The target is ClpS, the ATP-dependent Clp protease adapter protein, from a Spirochaetaceae bacterium: MDNQFSTNSDVIFETNIQEPKKYQVVLLNDDYTTKEFVVEILTNIFYIDISEAVILMEKVHSKGQAVVGVYPYDIANTKATLAIQLARKNGFPLQCQLQEE

The starting binder is a nanobody (VHH), numbered sequentially along its chain: QVQLQESGGGLVQAGGSLRLSCAASGRTNRILSTGWFRQAPGTEREFVAAIDWVFESTYYADSVKGRFTISIDKAKNTVYLQMNSLKPEDTAVYYCAALRGFRGLGAPYYWGQGTQVTVSS

Predicted starting complex, target first:
């Protein structure tokens, strides 16, 4: 792994003018995952208030998908992985994707 | 935080009825569902019934289906368990709990203190 410090001034490197890239977590509709389970995922994993979670669940159903959160990669990947693992544990085929913002 | 208060327990003869109440107070805006559990002496706490606060979908243990009915009054933040055709086997301390989801998804994260139900033969 190359050491980036040798190519930048200490001031520029320490200030890190480049923020971490953000990823959208996108929840996809399917015919088998229940509305109750979708709301549980949105509230428990994505910390969305219940009223907003219902709105998002309805958007996933009506539009085929919705962005449910925007995070740095490690957090987005962890939350998406948890959502998929929990869905499979409960017998649901729920799909969850990351998109770079 | 959430607080849960059960009421309505007591002594009743077999075949009788009781209605339990679970009143929620405090930060209730994060409650997804409420469940009733029971524990008889020498046993583990077992699931009885649950209702979600959003869709009011209901779930029952096989041992109580057809005899117990769970309902919610969202305006009062109160969940009820109507228990009919009671049997001595229903004798237990009944607890309500705030749940993070349905059975198999979320664990209870707040418990009431319990109310005793005793069914005499």
């Amino acid at each position: 792994m190359d050491n980036q410090f040798s190519t930048n001034s200490d001031v520029i490197f320490e200030t890190n003018i480049q923020e971490p890239k953000k990823y959208q977590v996108v929840l996809l509709n399917d015919d088998y995952t229940t509305k109750e389970f979708v709301v549980e995922i949105l509230t428990n994993i994505f910390y969305i208030d219940i009223s907003e979670a219902v709105i998002l669940m309805e958007k996933v159903h009506s539009k085929g998908q919705a962005v449910v959160g925007v995070y740095p990669y490690d957090i987005a990947n962890t939350k998406a992985t948890l959502a998929i693992q929990l869905a499979r544990k409960n017998g649901f085929p729920l799909q969850c994707q990351l998109q770079e913002e | 935080q959430v607080q849960l208060q059960e009421s309505g327990g007591g002594l009743v003869q077999a075949g009788g009825s009781l209605r339990l109440s679970c009143a929620a107070s405090g930060r209730t805006n994060r409650i997804l569902s409420t469940g009733w559990f029971r524990q008889a002496p020498g046993t583990e706490r077992e699931f009885v019934a649950a209702i979600d606060w959003v869709f009011e979908s209901t779930y029952y243990a096989d041992s109580v289906k057809g005899r117990f009915t769970i309902s919610i009054d969202k305006a009062k933040n109160t969940v009820y368990l109507q228990m009919n055709s009671l049997k001595p086997e229903d004798t237990a301390v009944y607890y309500c709990a705030a749940l993070r989801g349905f059975r198999g998804l979320g664990a209870p994260y707040y418990w009431g203190q319990g109310t005793q139900v005793t069914v005499s033969s």

The site combines the target's helical residues E36, V39, E40, T43, N44, I50, V54 and M57 with its loop residues Y47, I48 and D49. Acidic and hydrophobic side chains sit side by side here, facing the binder's CDR loops. All structures and binding effects below are computed predictions, not measurements.

Problem: The binder's F55, in CDR2, rests against target K35, E36, V39 and M57. Could F55G weaken the interaction?

Solution: Yes, it is predicted to. No reliable pose emerges, probably because glycine leaves nothing to cover that surface.

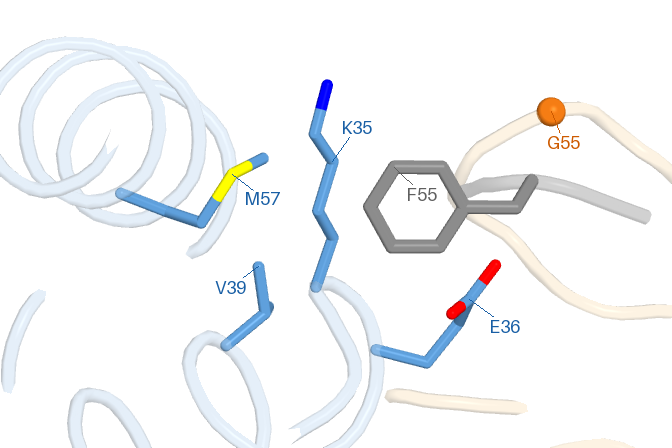
F55G near target K35, E36, V39 and M57, with the old side chain gray, the new residue orange and the target blue. Here and below, any dashes link polar atoms that lie close in one sampled model; the text goes by what most predictions agree on, which may be fewer bonds.

Problem: In CDR1, the binder's L32 leans on target E40. Would L32P hurt the binder's grip?

Solution: Yes, predicted binding falls sharply, and the docking becomes uncertain. Proline restricts the backbone and lacks an amide hydrogen, so it may distort the loop.

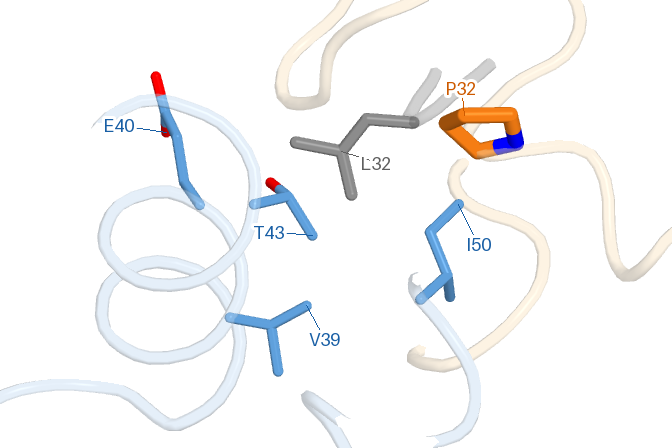
L32P near target V39, E40, T43 and I50.

Problem: The binder's D52, in CDR2, lies close to target E36, another negative charge. Is D52L an upgrade?

Solution: No, it is a large predicted downgrade, with no trustworthy pose. Removing repulsion sounds helpful, but aspartate may support the loop's shape, and leucine may be a poor neighbor for a carboxylate.

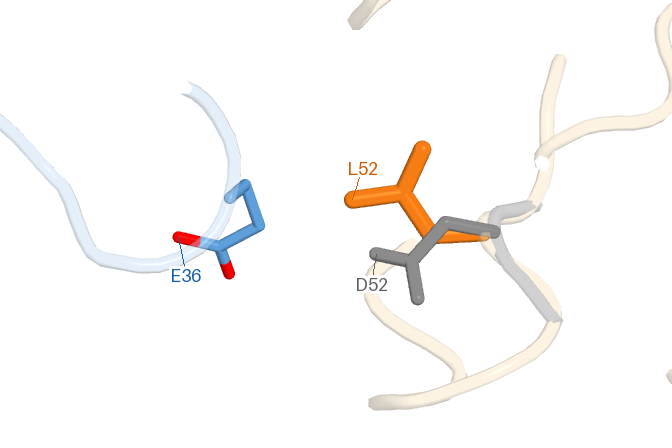
D52L overlaid on the earlier pose, beside target E36.

Problem: Could F55M, replacing the binder's ring against target K35, E36, V39 and M57, weaken the interaction?

Solution: Yes, severely, according to the prediction. The binder finds no convincing placement. Methionine is hydrophobic too, but its flexible chain may be no substitute for a flat ring.

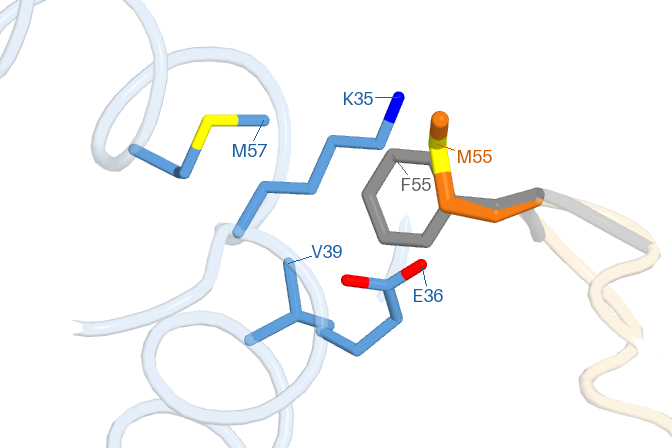
F55M overlaid on the earlier pose, near target K35, E36, V39 and M57.

Problem: Would L32G, removing the binder side chain that meets target E40, hurt its grip?

Solution: Yes, binding is expected to weaken, and the pose is unresolved. Glycine likely both gives up packing and loosens CDR1.

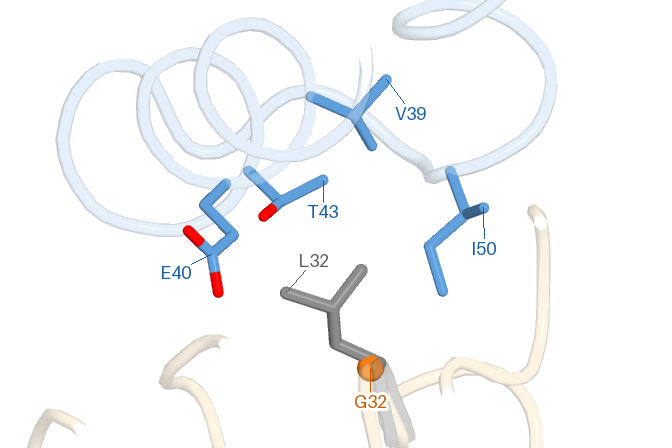
L32G overlaid on the earlier pose, near target V39, E40, T43 and I50.

Problem: Is F55Q, a polar swap where the binder covers target K35, E36, V39 and M57, an upgrade?

Solution: No, it is a steep computed downgrade, without a dependable pose. Glutamine could in principle hydrogen-bond to the charged residues, but the ring's broad face seems to matter more.

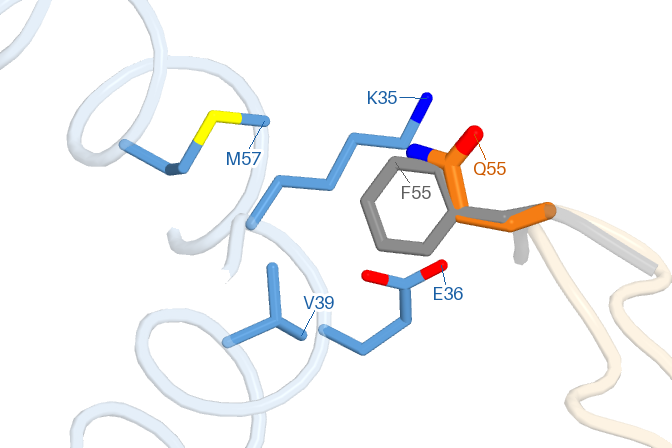
F55Q overlaid on the earlier pose, near target K35, E36, V39 and M57.

Problem: The binder's V54, in CDR2, only grazes I50 and the target's own V54. Could V54L weaken the interaction?

Solution: Yes, the prediction is weaker binding and an uncertain pose. The contacts do not explain why, since leucine looks reasonable beside these hydrophobic residues.

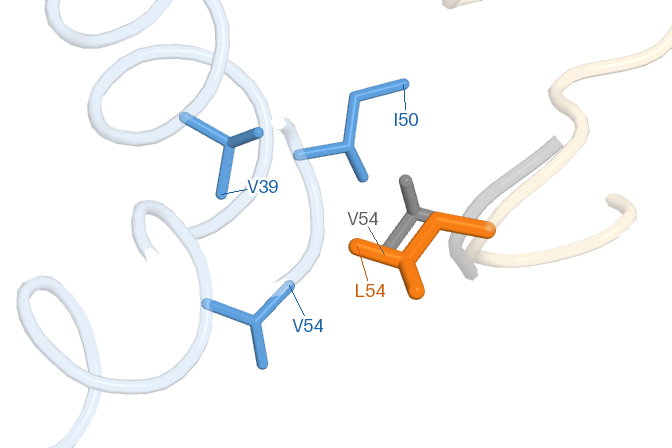
Binder V54L near target V39, I50 and V54.

Problem: In CDR3, the binder's F102 lies against target E36. Would F102K hurt its grip?

Solution: Yes, modelled binding weakens, and no clear pose forms. Lysine complements the glutamate's charge, but a ring covering its carbon chain may be worth more than an exposed ion pair.

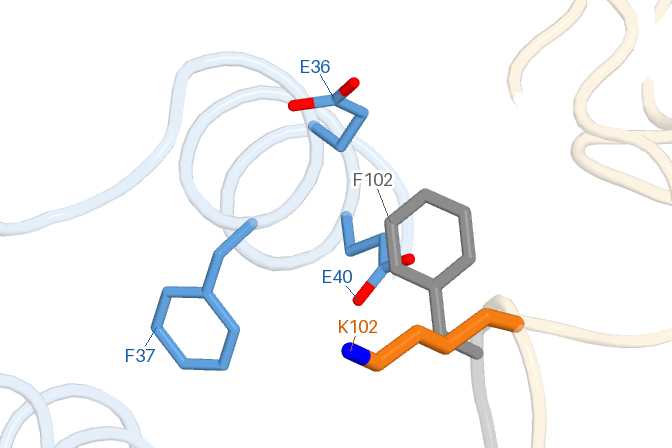
F102K near target E36, F37 and E40.

Problem: The binder's R100, in CDR3, hydrogen-bonds through its backbone to target N44. Is R100S an upgrade?

Solution: No, it is a predicted sideways move and is not kept. Serine makes the same backbone bond, which likely explains the tolerance. Elsewhere, binder N29 engages target D49 and I50, while binder R30 loses its bond to the T43 backbone, F55 leaves V39, and D52 moves away from E36.

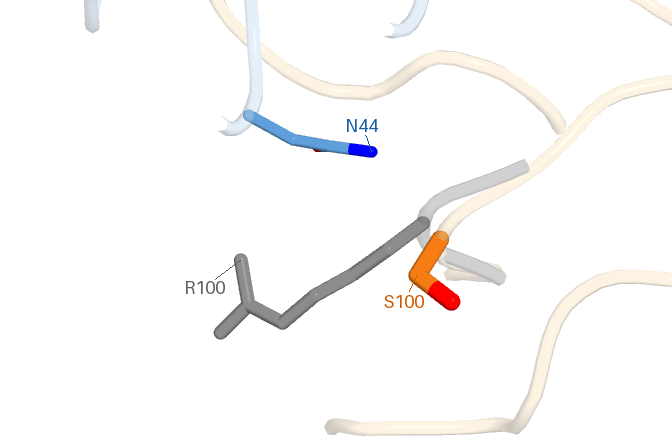
R100S beside target N44.

Problem: Could V54Y, enlarging the binder residue that brushes target I50 and V54, weaken the interaction?

Solution: Unlikely; predicted binding stays similar, and the starting design remains the best so far. Tyrosine settles against both residues, and the surrounding contacts shift as they do with R100S. Since leucine fares worse here, size alone seems a poor guide.

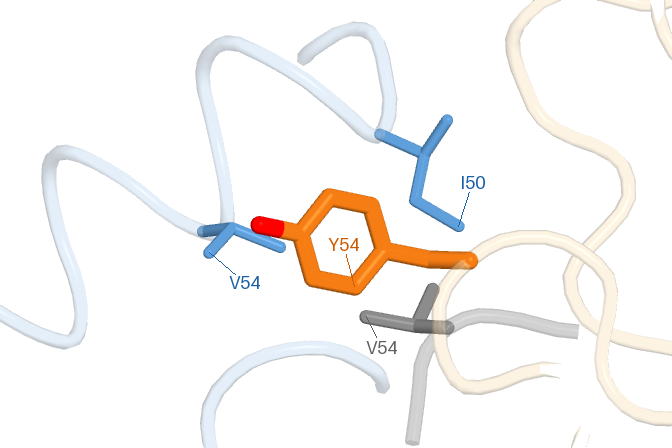
Binder V54Y beside target I50 and V54.

Problem: Would F55W, enlarging the binder's ring against target K35, E36, V39 and M57, hurt its grip?

Solution: No, it is predicted to improve it, and this becomes the best design so far. W55 sits against K35 and E36. Binder N29 engages target D49 and I50, while binder R30 and S57 lose their hydrogen bonds to T43 and E36, and D52 moves away from E36. Much of that shift also appears in the neutral R100S and V54Y trials, so the gain plausibly comes from tryptophan's broader face covering the long charged side chains.

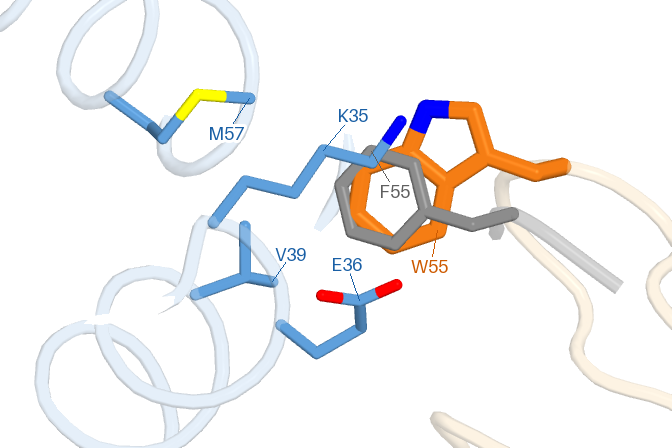
F55W near target K35, E36, V39 and M57.

Problem: The binder's I31, in CDR1, just brushes target I50. Is I31V an upgrade over the F55W design?

Solution: No, the prediction is a sideways move, so I31 stays. Valine makes the same glancing contact, suggesting the lost carbon contributes little.

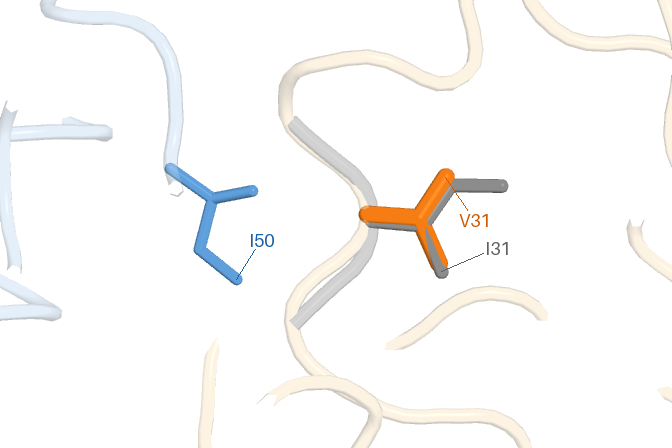
I31V beside target I50.

Problem: The binder's N29, in CDR1, now rests on target D49, hydrogen-bonds to it, and makes a backbone-to-backbone bond with I50. Could N29M weaken the interaction?

Solution: Yes, the prediction is weaker binding. Methionine keeps the packing and the backbone bond but loses the hydrogen bond to D49, which probably needs a polar partner.

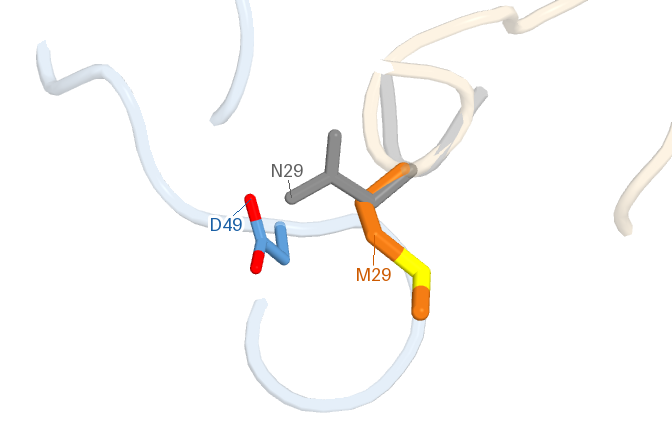
N29M beside target D49.

Problem: In the best design so far, binder L32 nestles against target E40, T43 and I50. Would L32Y hurt its grip?

Solution: Yes, computed binding drops heavily, with no credible pose. Tyrosine is probably too bulky for this space.

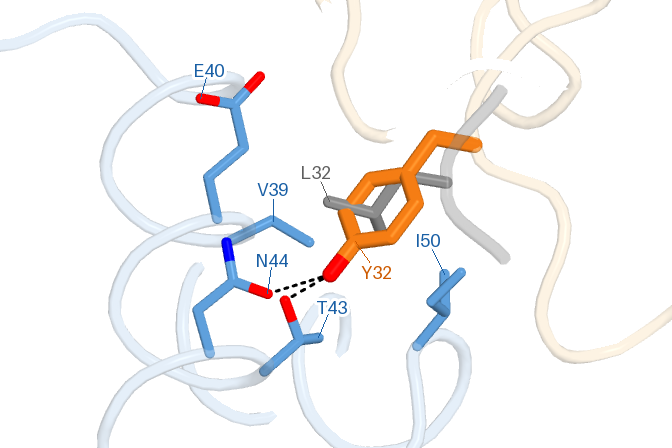
L32Y near target V39, E40, T43, N44 and I50.

Problem: Is L32I, rearranging the binder side chain that meets target E40, T43 and I50, an upgrade?

Solution: Yes, it is a large predicted upgrade, and F55W+L32I becomes the best design so far. Isoleucine touches the same residues, so the contacts alone do not explain the gain. Branching closer to the backbone may fit more snugly or steady the loop, in a spot that disfavors glycine, proline and tyrosine.

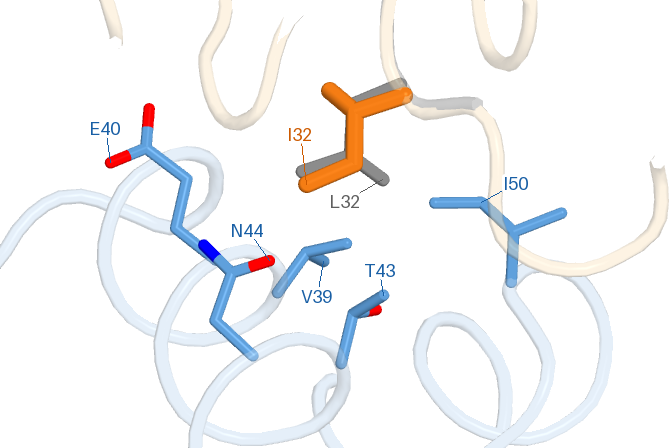
L32I near target V39, E40, T43, N44 and I50.

Problem: Binder N29 hydrogen-bonds to target D49 and the I50 backbone. Could N29R weaken the interaction?

Solution: Unlikely; modelled binding stays similar, and N29 is retained. Arginine trades the hydrogen bond to D49 for a salt bridge and preserves the packing and backbone bond. Unlike methionine, it still offers the polar partner D49 seems to need.

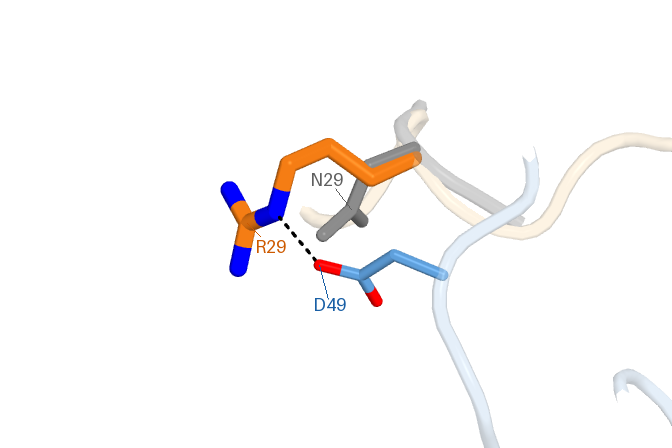
N29R beside target D49.

Problem: The binder's R30, in CDR1, lies along target T43 and Y47, hydrogen-bonds to the Y47 backbone and forms a salt bridge with D49. Would R30N hurt its grip?

Solution: Yes, binding is expected to weaken. Asparagine only skims T43 and I50, and likely lacks the reach and charge to replace arginine.

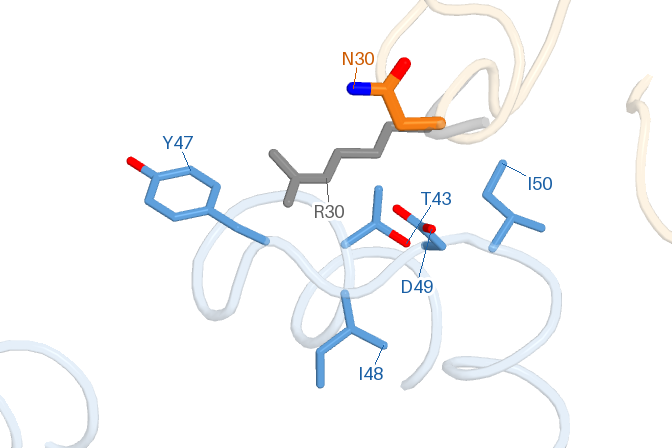
R30N near target T43, Y47, I48, D49 and I50.

Problem: Binder I31 still touches target I50 only lightly. Is I31V an upgrade over F55W+L32I?

Solution: No, it is again a predicted sideways move and is not kept. The contact remains marginal, as expected for a position at the edge of the interface.

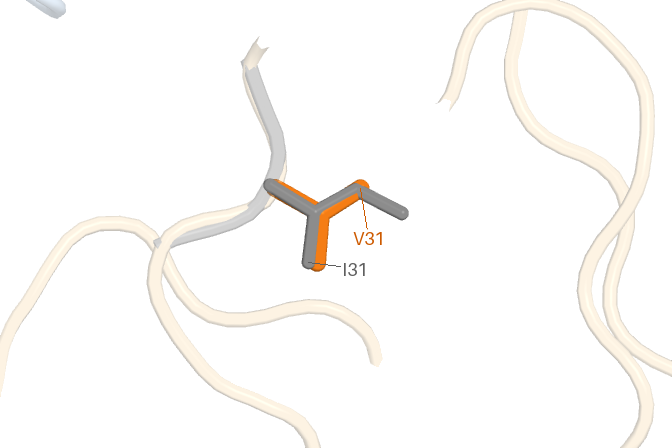
I31V, with no target residue close enough to be drawn.

The best design overall carries the mutations F55W+L32I: QVQLQESGGGLVQAGGSLRLSCAASGRTNRIISTGWFRQAPGTEREFVAAIDWVWESTYYADSVKGRFTISIDKAKNTVYLQMNSLKPEDTAVYYCAALRGFRGLGAPYYWGQGTQVTVSS

It is predicted to bind far better than the starting design, though confidence in its modelled interface is only moderate.

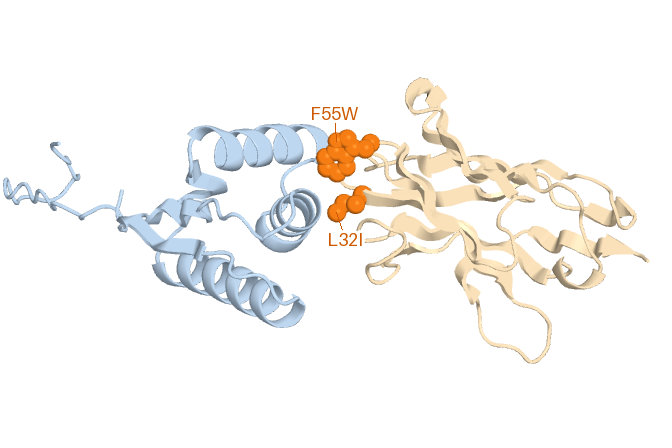
The final complex, with the target pale blue, the binder pale orange and the mutated side chains as orange spheres.

The predictions favor a binder that covers this target's helical surface with well-fitted hydrophobic side chains and meets D49 with polar ones. Binder position 32 does best with isoleucine, against target E40, T43 and I50. Position 55 needs an aromatic ring, preferably tryptophan, which in the final model rests on target E36 and M57. Binder F102, lying across target E36, V39 and E40, is worth keeping. Facing target D49, the predictions favor arginine at binder position 30 and asparagine or arginine at 29.

There is some freedom at binder position 31 (isoleucine or valine), 54 (valine or tyrosine) and 100, where arginine and serine both reach target N44 through the backbone. The predictions argue against glycine, proline or tyrosine at 32, non-aromatic residues at 55, methionine at 29, asparagine at 30 and leucine at 54. They also caution against designing by charge alone: near target E36, both removing a like charge with D52L and adding an opposite one with F102K weaken predicted binding.